# Fitting a nanobody to an ArsR/SmtB metalloregulator

The surface covered by the starting nanobody ran from a small β-sheet across neighbouring helices to the target's N-terminal loop, with arginines at several points. The target was an ArsR/SmtB family transcription factor from Actinomycetota.

Target sequence: MGNGRRWSHAEAVDDSTIIEQCRALGDPVRWAIVRELQDGTRCACVLSQVTEVSSTLLSHHLKVLREAGLITGSRRGRWIDYTLVDGAFDNLQASLSTGALR

Starting binder: EVQLVESGGGLVRAGGSLRLSCAASLRLDDDNDYAVGWFRQDPGKEREFVAAILWVGGVKSYPDSVKGRFTISKDNARNAVYLQMNNLKPEDTAVYYCAVRRLFGYGGGYYDYWGQGTQVTVSS

In silico complex, binder last:
């Protein structure tokens, strides 16, 4: 049944994952993509319009974010819809808040 | 429809090792993004998260109780996920379940597909 547990992605990811996520976010285009997705699911067409980059460059940025575990996509006909990975940003925030002299 | 088959369970002495395998009938590299997880459960207790891996990118996560002792991995060609369990303790005794979750969507991110489980017993 669907009334089970949330995926526990936010628990105990290693430092290398956090580093890659920070690297993925350290780009103006990828930052804009994440900001847009905070408002919900968007197709690649909307993300192309918002970022004003070519479809080839957009695909590269989306791949970087997806491989870092920050966004996920699903094909809908000829379109791909994207959304933030549930819990990933909460985990990143918590890891950065507790990772130094805390 | 979707079948997950766990294997590799058994009886082992404390300090020993086991490697669990999970083979999936659905292709984990299709048009969707998936996470594959391992869970364990003793009778009468709540199911406990043990490990997870995102199929794309390979991001791994573990609770503190197994971190450093258990390692999750995947094999794209075999469409399979593994759990290497080292330095096993009697408290690791449980039925271990493989589960698959679609990452895309709203509504809580539950694991949709579960295996039948494989028994791991760690004796003193």
């Amino acid at each position: 049944m669907g009334n089970g547990r949330r995926w526990s992605h936010a628990e105990a990811v290693d430092d290398s994952t956090i580093i890659e996520q920070c690297r993925a976010l350290g780009d103006p285009v990828r930052w804009a993509i994440v900001r847009e997705l905070q408002d919900g699911t968007r197709c690649a067409c909307v993300l192309s319009q918002v970022t004003e980059v070519s479809s080839t460059l957009l695909s590269h940025h989306l791949k970087v974010l997806r491989e870092a575990g920050l966004i996920t996509g699903s094909r809908r006909g000829r379109w791909i819809d994207y959304t933030l990975v549930d819990g990933a940003f909460d985990n990143l925030q918590a890891s950065l808040s507790t990772g130094a002299l805390r | 429809e979707v079948q997950l088959v766990e294997s590799g369970g058994g009886l082992v002495r404390a300090g020993g090792s086991l490697r669990l395998s999970c083979a999936a009938s659905l292709r984990l590299d299709d048009d969707n993004d998936y996470a594959v997880g391992w869970f364990r459960q003793d009778p009468g207790k709540e199911r406990e998260f043990v490990a997870a891996i995102l199929w794309v990118g390979g991001v791994k996560s573990y609770p503190d109780s197994v971190k450093g002792r258990f390692t999750i991995s995947k094999d794209n060609a075999r469409n399979a996920v593994y759990l290497q369990m080292n330095n096993l303790k009697p408290e690791d005794t449980a039925v271990y379940y493989c589960a698959v979750r679609r990452l895309f969507g709203y509504g809580g991110g539950y694991y949709d597909y579960w295996g039948q489980g494989t028994q791991v017993t760690v004796s003193s």

All structures and outcomes here were computed, not measured. Numbering is sequential along each chain and follows no antibody scheme. Each design was made from the best one so far, the current lead.

## Design 1

The variant with valine 59 to tyrosine in CDR2 and tyrosine 110 to glutamate in CDR3 lost much of its predicted affinity. Val59 had rested on target Thr17, and Tyr110 on target Gly4. No reliable pose emerged, so crowding at 59 and the loss of a ring at 110 were only candidate explanations.

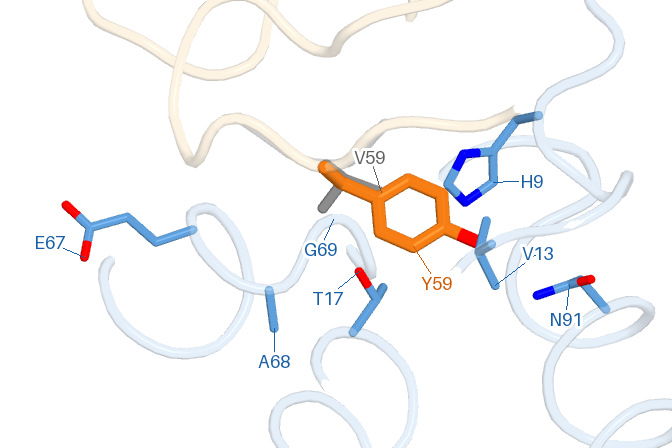
Valine 59 to tyrosine, overlaid on the earlier pose, with the old side chain gray, the new one orange and target residues, including Thr17 and Ala68, blue. In every panel, a dashed line is a polar contact in that particular model; the text goes by what most predictions agree on, which may be fewer bonds.

## Design 2

Relative to the current lead, alanine 35 to valine in CDR1, with leucine 54 to glycine and valine 56 to threonine in CDR2, greatly weakened the modelled association. Leu54 had packed against target Trp7 and Val56 against target Arg66, while Ala35 had no regular partner. The complex could not be placed with confidence, perhaps because CDR2 had given up nonpolar surface.

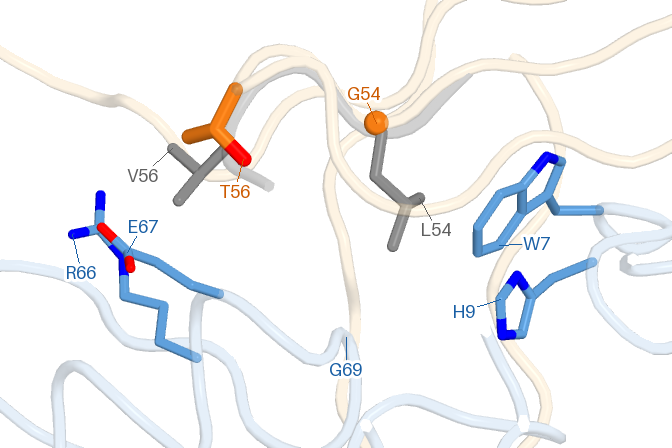
Valine 56 to threonine and leucine 54 to glycine, overlaid on the earlier pose near target Trp7 and Arg66.

## Design 3

With glycine 108 to tyrosine and tyrosine 111 to methionine in CDR3, the binder was expected to bind far less avidly. Gly108 had only grazed target Arg6 and Asp86, and Tyr111 target Arg5 and Trp7. Such light contacts did not explain the loss, and the new pose was uncertain.

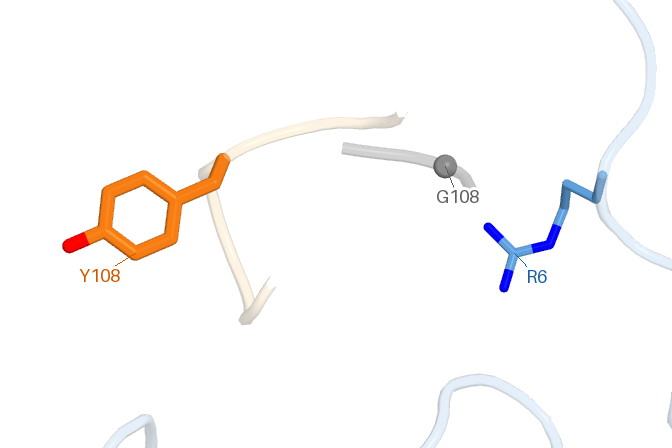
Glycine 108 to tyrosine, overlaid on the earlier pose beside target Arg6.

## Design 4

With tyrosine 106 to serine, glycine 108 to aspartate and aspartate 112 to glutamate, all in CDR3, predicted binding was stronger than in the current lead. Asp108 made a backbone hydrogen bond to target Ser8, while Ser106 and Glu112 brushed target Asp86 and Asn3, respectively. Extra negative charge may have suited the target's arginine-bearing N-terminal loop, although no new salt bridge appeared. All three mutations were carried forward.

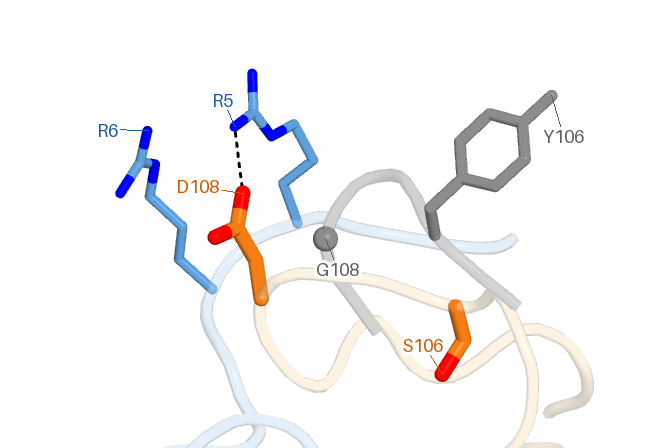
Glycine 108 to aspartate and tyrosine 106 to serine, with target Arg5 and Arg6.

## Design 5

The variant combining aspartate 33 to glutamate in CDR1 with aspartate 108 to isoleucine and glutamate 112 to asparagine in CDR3 was predicted to lose affinity sharply. Asp33 had formed a salt bridge with target Arg66 and hydrogen bonds to target Thr72 and the Gly73 backbone. Glutamate's extra length may have spoiled that geometry, but CDR3 also shed negative charge, and no dependable pose settled the matter.

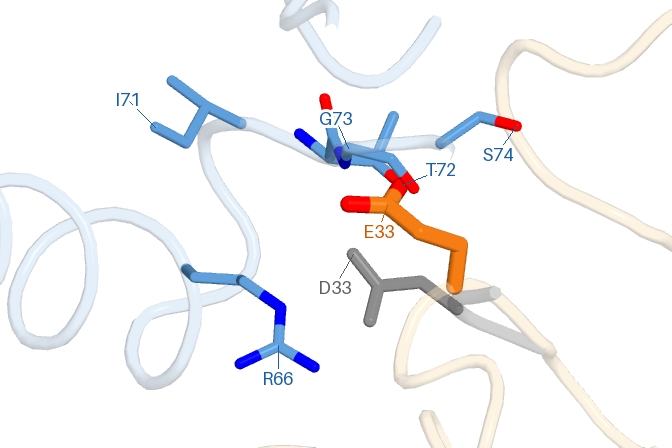
Aspartate 33 to glutamate, overlaid on the earlier pose near target Arg66, Thr72 and Gly73.

## Design 6

The variant with alanine 35 to arginine in CDR1 and glycine 107 to aspartate in CDR3 gained predicted affinity. Arg35 reached target Glu11 in a salt bridge, where alanine had made no lasting contact. Asp107 packed against target Arg6 and paired with its charge, despite lying near the like-charged target Asp86.

Elsewhere, binder Lys60 gained a backbone hydrogen bond to target Thr17, binder Arg101 bonded to the backbone of target Asp86, and binder Leu103 met target Val85. Binder Phe104 lost touch with target Thr41. Complementary charges plausibly drove the gain, though neither mutation was tested alone. Both were carried forward.

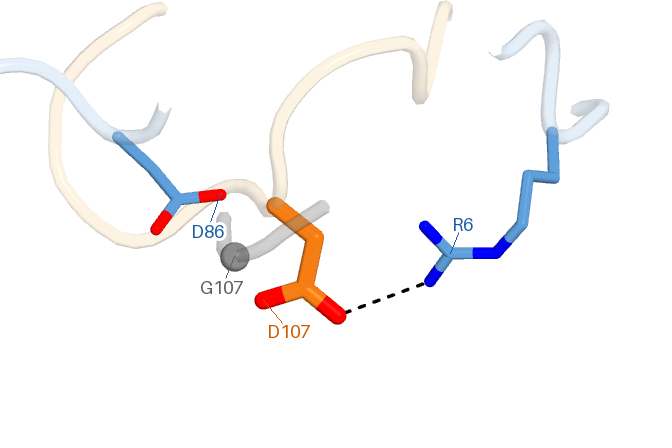
Glycine 107 to aspartate, with target Arg6 and Asp86.

## Design 7

Relative to the current lead, mutating glycine 109, tyrosine 110 and tyrosine 111 to lysine in CDR3 greatly weakened the computed association. Gly109 and Tyr111 had paired backbone to backbone with target Trp7 and Arg5, and Tyr110 had lain against target Gly4 and Arg5. None of the lysines held a contact, and the binder shifted. Repulsion from the target's arginines was a likely contributor.

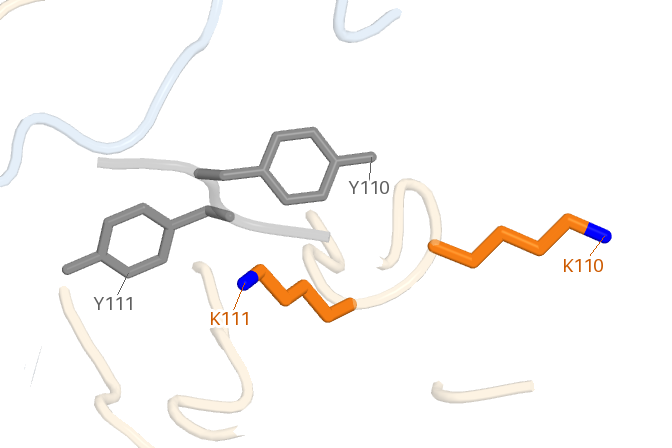
Tyrosine 110 to lysine and tyrosine 111 to lysine, with the old binder overlaid on the new pose and no target residue near enough to draw.

## Design 8

With asparagine 32 to serine in CDR1, plus valine 56 to isoleucine and glycine 57 to leucine in CDR2, modelled binding was far weaker than in the current lead. Val56 had sat against target Arg66 and Glu67, while Asn32 and Gly57 made only glancing contacts. Added bulk may have crowded that helix, but there was no trustworthy pose to confirm it.

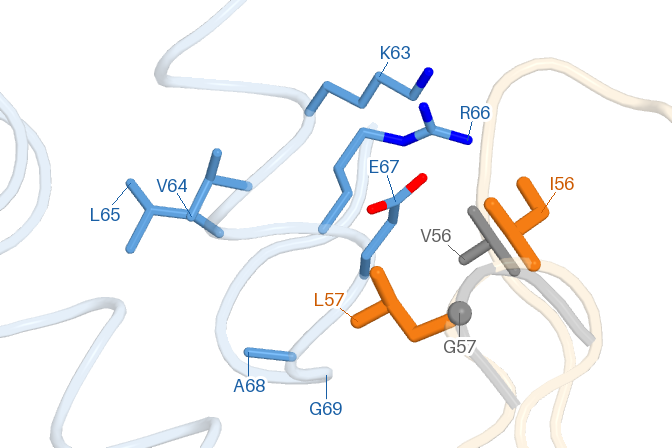
Valine 56 to isoleucine and glycine 57 to leucine, overlaid on the earlier pose near target Arg66 and Glu67.

## Design 9

With aspartate 31 to threonine in CDR1 and valine 59 to alanine in CDR2, the binder was expected to bind much less avidly. Neutral Thr31 gave up the salt bridge to target Arg75. The shorter Ala59 still reached target Thr17 but not Ala68, and binder Val56 came off target Arg66. Lost charge pairing and thinner packing could both have mattered.

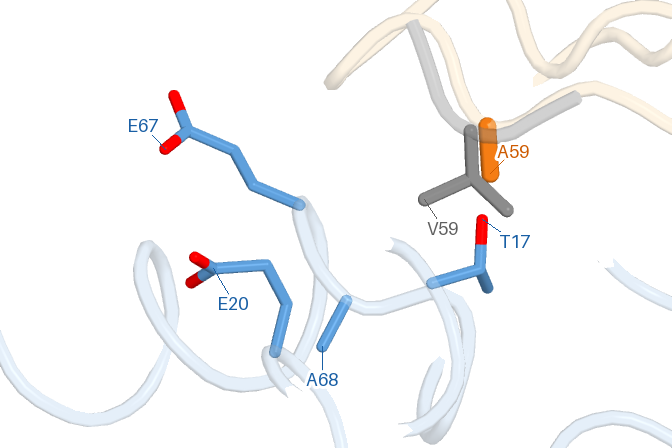
Valine 59 to alanine, with target Thr17 and Ala68.

## Design 10

The variant carrying asparagine 32 to isoleucine in CDR1 and arginine 101 to isoleucine in CDR3 was predicted to lose a great deal of affinity. Ile101 could not replace arginine's hydrogen bond to the target Asp86 backbone, and Ile32 merely skimmed target Arg66. Packing against target Glu67 and Gly4 also lapsed. A new backbone hydrogen bond from binder Asp30 to target Arg66 apparently did not compensate.

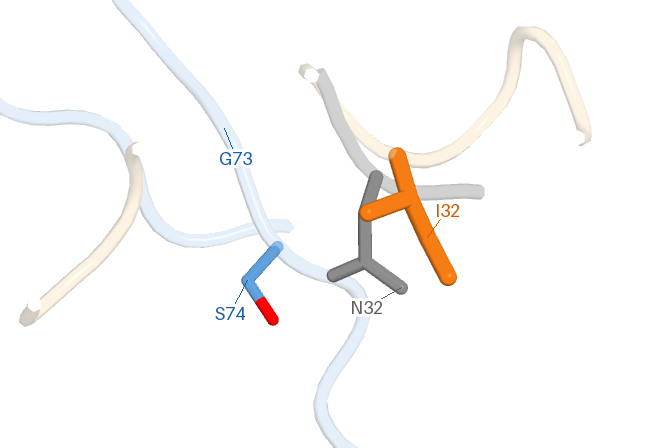
Asparagine 32 to isoleucine, with target Gly73 and Ser74.

## Design 11

The variant with valine 56 to isoleucine in CDR2 and leucine 103 to methionine in CDR3 lost predicted affinity. Both positions kept their target partners: Arg66 and Glu67 for Ile56, Thr72 and Val85 for Met103. However, the hydrogen bonds from binder Lys60 and Arg101 disappeared. The reshaped side chains may have altered the seating, at a cost that outweighed separating binder Asp107 from target Asp86.

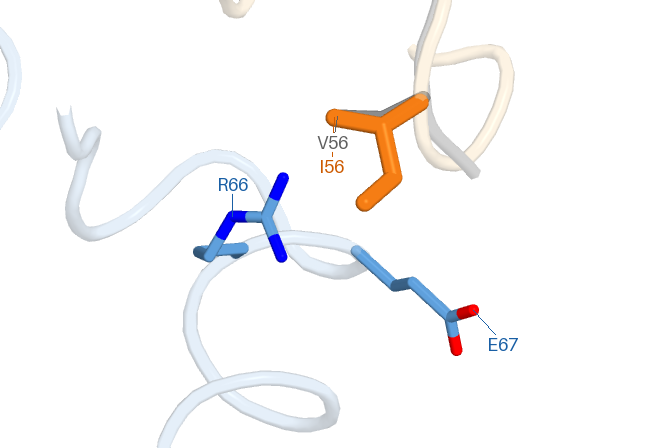
Valine 56 to isoleucine, with target Arg66 and Glu67.

## Design 12

Relative to the current lead, aspartate 33 to glutamate in CDR1, with aspartate 108 to alanine and tyrosine 111 to aspartate in CDR3, severely weakened the predicted association. In the lead, Asp108 had made backbone hydrogen bonds to target Arg6 and Asp86 and packed against target Asp86 and Gly87. No convincing pose was found, possibly because this region and the binder's Asp33 network were disturbed together.

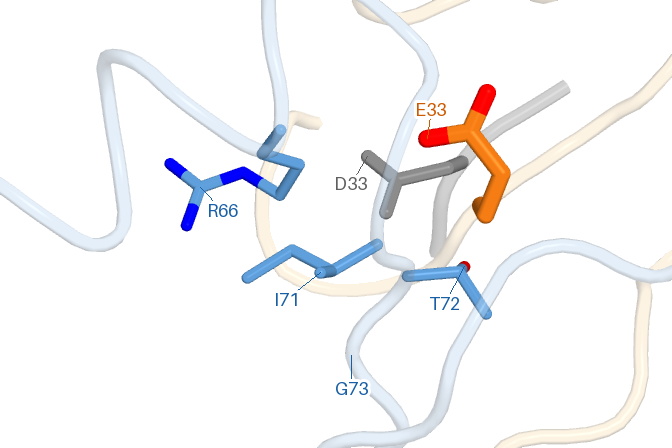
Aspartate 33 to glutamate, with target Arg66, Thr72 and Gly73.

## Design 13

With aspartate 31 to isoleucine in CDR1 and lysine 60 to leucine in CDR2, the binder was expected to bind far less avidly. Isoleucine could not sustain the salt bridge to target Arg75. Lys60 had engaged target Thr17 through a backbone hydrogen bond, so leucine's effect was harder to judge, especially with the pose unresolved.

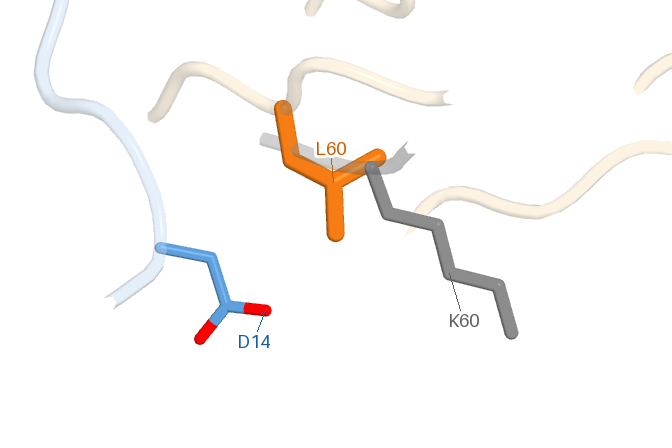
Lysine 60 to leucine, with target Asp14.

## Design 14

With asparagine 32 to glutamine and aspartate 33 to arginine in CDR1, plus leucine 103 to glutamine in CDR3, computed binding was much weaker than in the current lead. No reliable pose remained. In the old arrangement, Arg33 would have faced the like-charged target Arg66, and Gln103 would have put a polar amide against target Thr72 and Val85.

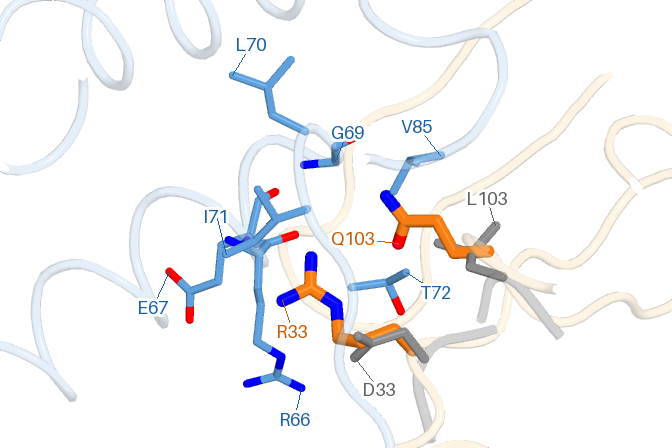
Aspartate 33 to arginine and leucine 103 to glutamine, overlaid on the earlier pose near target Arg66, Thr72 and Val85.

## Design 15

The variant with aspartate 31 to serine and glycine 37 to tyrosine, both in CDR1, was predicted to lose affinity steeply. Serine removed the charge paired with target Arg75. Gly37 had made no consistent target contact, so a ring there might have disturbed the nanobody itself, though the pose was too uncertain to tell.

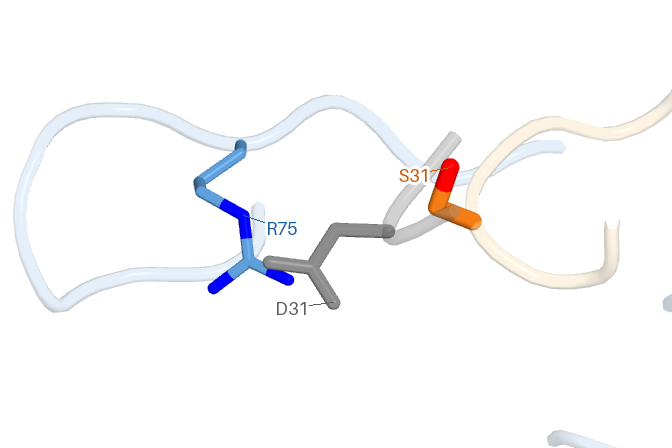
Aspartate 31 to serine, with target Arg75.

## Design 16

The variant with leucine 54 to glycine in CDR2 and tyrosine 111 to proline in CDR3 lost much of its modelled affinity. Gly54 gave up light contacts with target residues Arg66 to Gly69. Pro111 lost the backbone pairing with target Arg5, plausibly because proline has no amide hydrogen to donate. The binder shifted and lost hydrogen bonds to target Thr17 and Asp86.

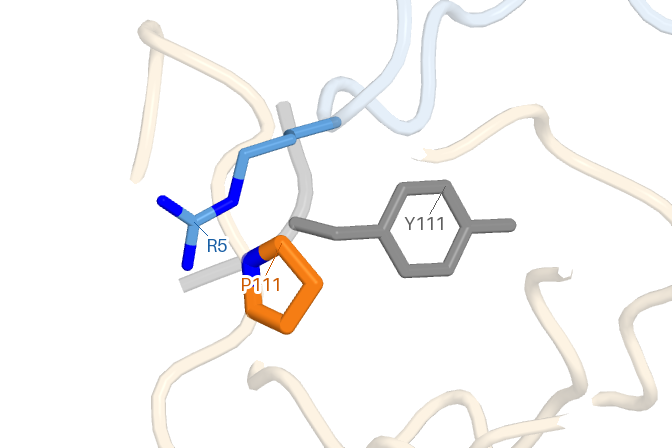
Tyrosine 111 to proline, with target Arg5.

## Design 17

Relative to the current lead, aspartate 33 to serine in CDR1, valine 59 to proline in CDR2 and leucine 103 to serine in CDR3 greatly weakened the predicted association. These mutations removed the charge facing target Arg66 and changed the side chains lying against target Thr17, Ala68, Thr72 and Val85. The binder could not be placed reliably, and any of them could have been responsible.

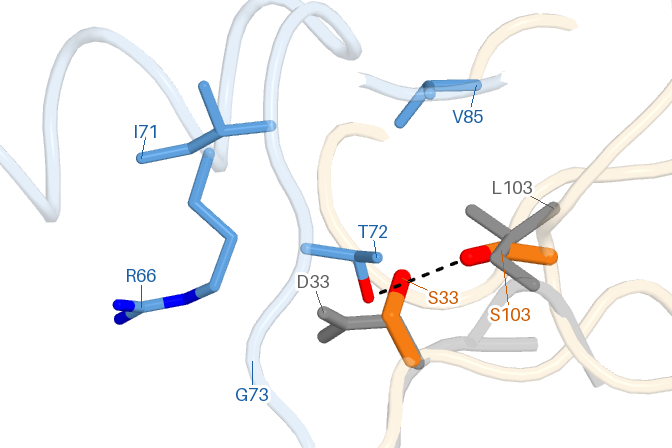
Aspartate 33 to serine and leucine 103 to serine, with target Arg66, Thr72 and Val85.

## What this target wants from a binder

The best overall was design 6, which included the mutations of design 4. It was predicted to bind far better than the start, with moderate confidence in the modelled interface.

Final binder: EVQLVESGGGLVRAGGSLRLSCAASLRLDDDNDYRVGWFRQDPGKEREFVAAILWVGGVKSYPDSVKGRFTISKDNARNAVYLQMNNLKPEDTAVYYCAVRRLFGSDDGYYEYWGQGTQVTVSS

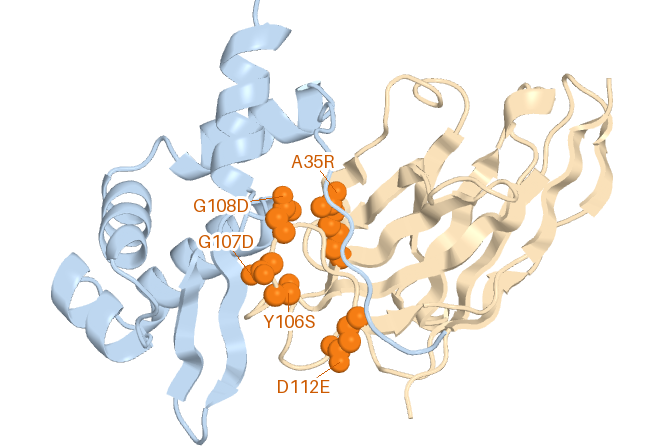
The final complex, with the target pale blue, the binder pale orange and side chains that differ from the start as orange spheres.

The predictions favored matched charges: binder aspartates at 31, 33 and 107 facing target Arg75, Arg66 and Arg6, and a binder arginine at 35 facing target Glu11. They also favored modest nonpolar side chains, with binder Val56 and Val59 against the helices and Leu103 on target Thr72 and Val85. Binder Phe104 lay across the sheet, and the framework's Phe39, Phe49 and Trp114 covered target Trp7 and Arg5, but none was mutated.

Along the target's N-terminal loop, the favored binder kept acids at 108 and 112 around Gly109, Tyr110 and Tyr111, a stretch held largely by backbone hydrogen bonds. The predictions went against designs that put lysines or proline there, enlarged position 56, neutralized position 31 or replaced the binder's Asp33, even with glutamate. Because every design changed several residues at once, each of these preferences remains an inference.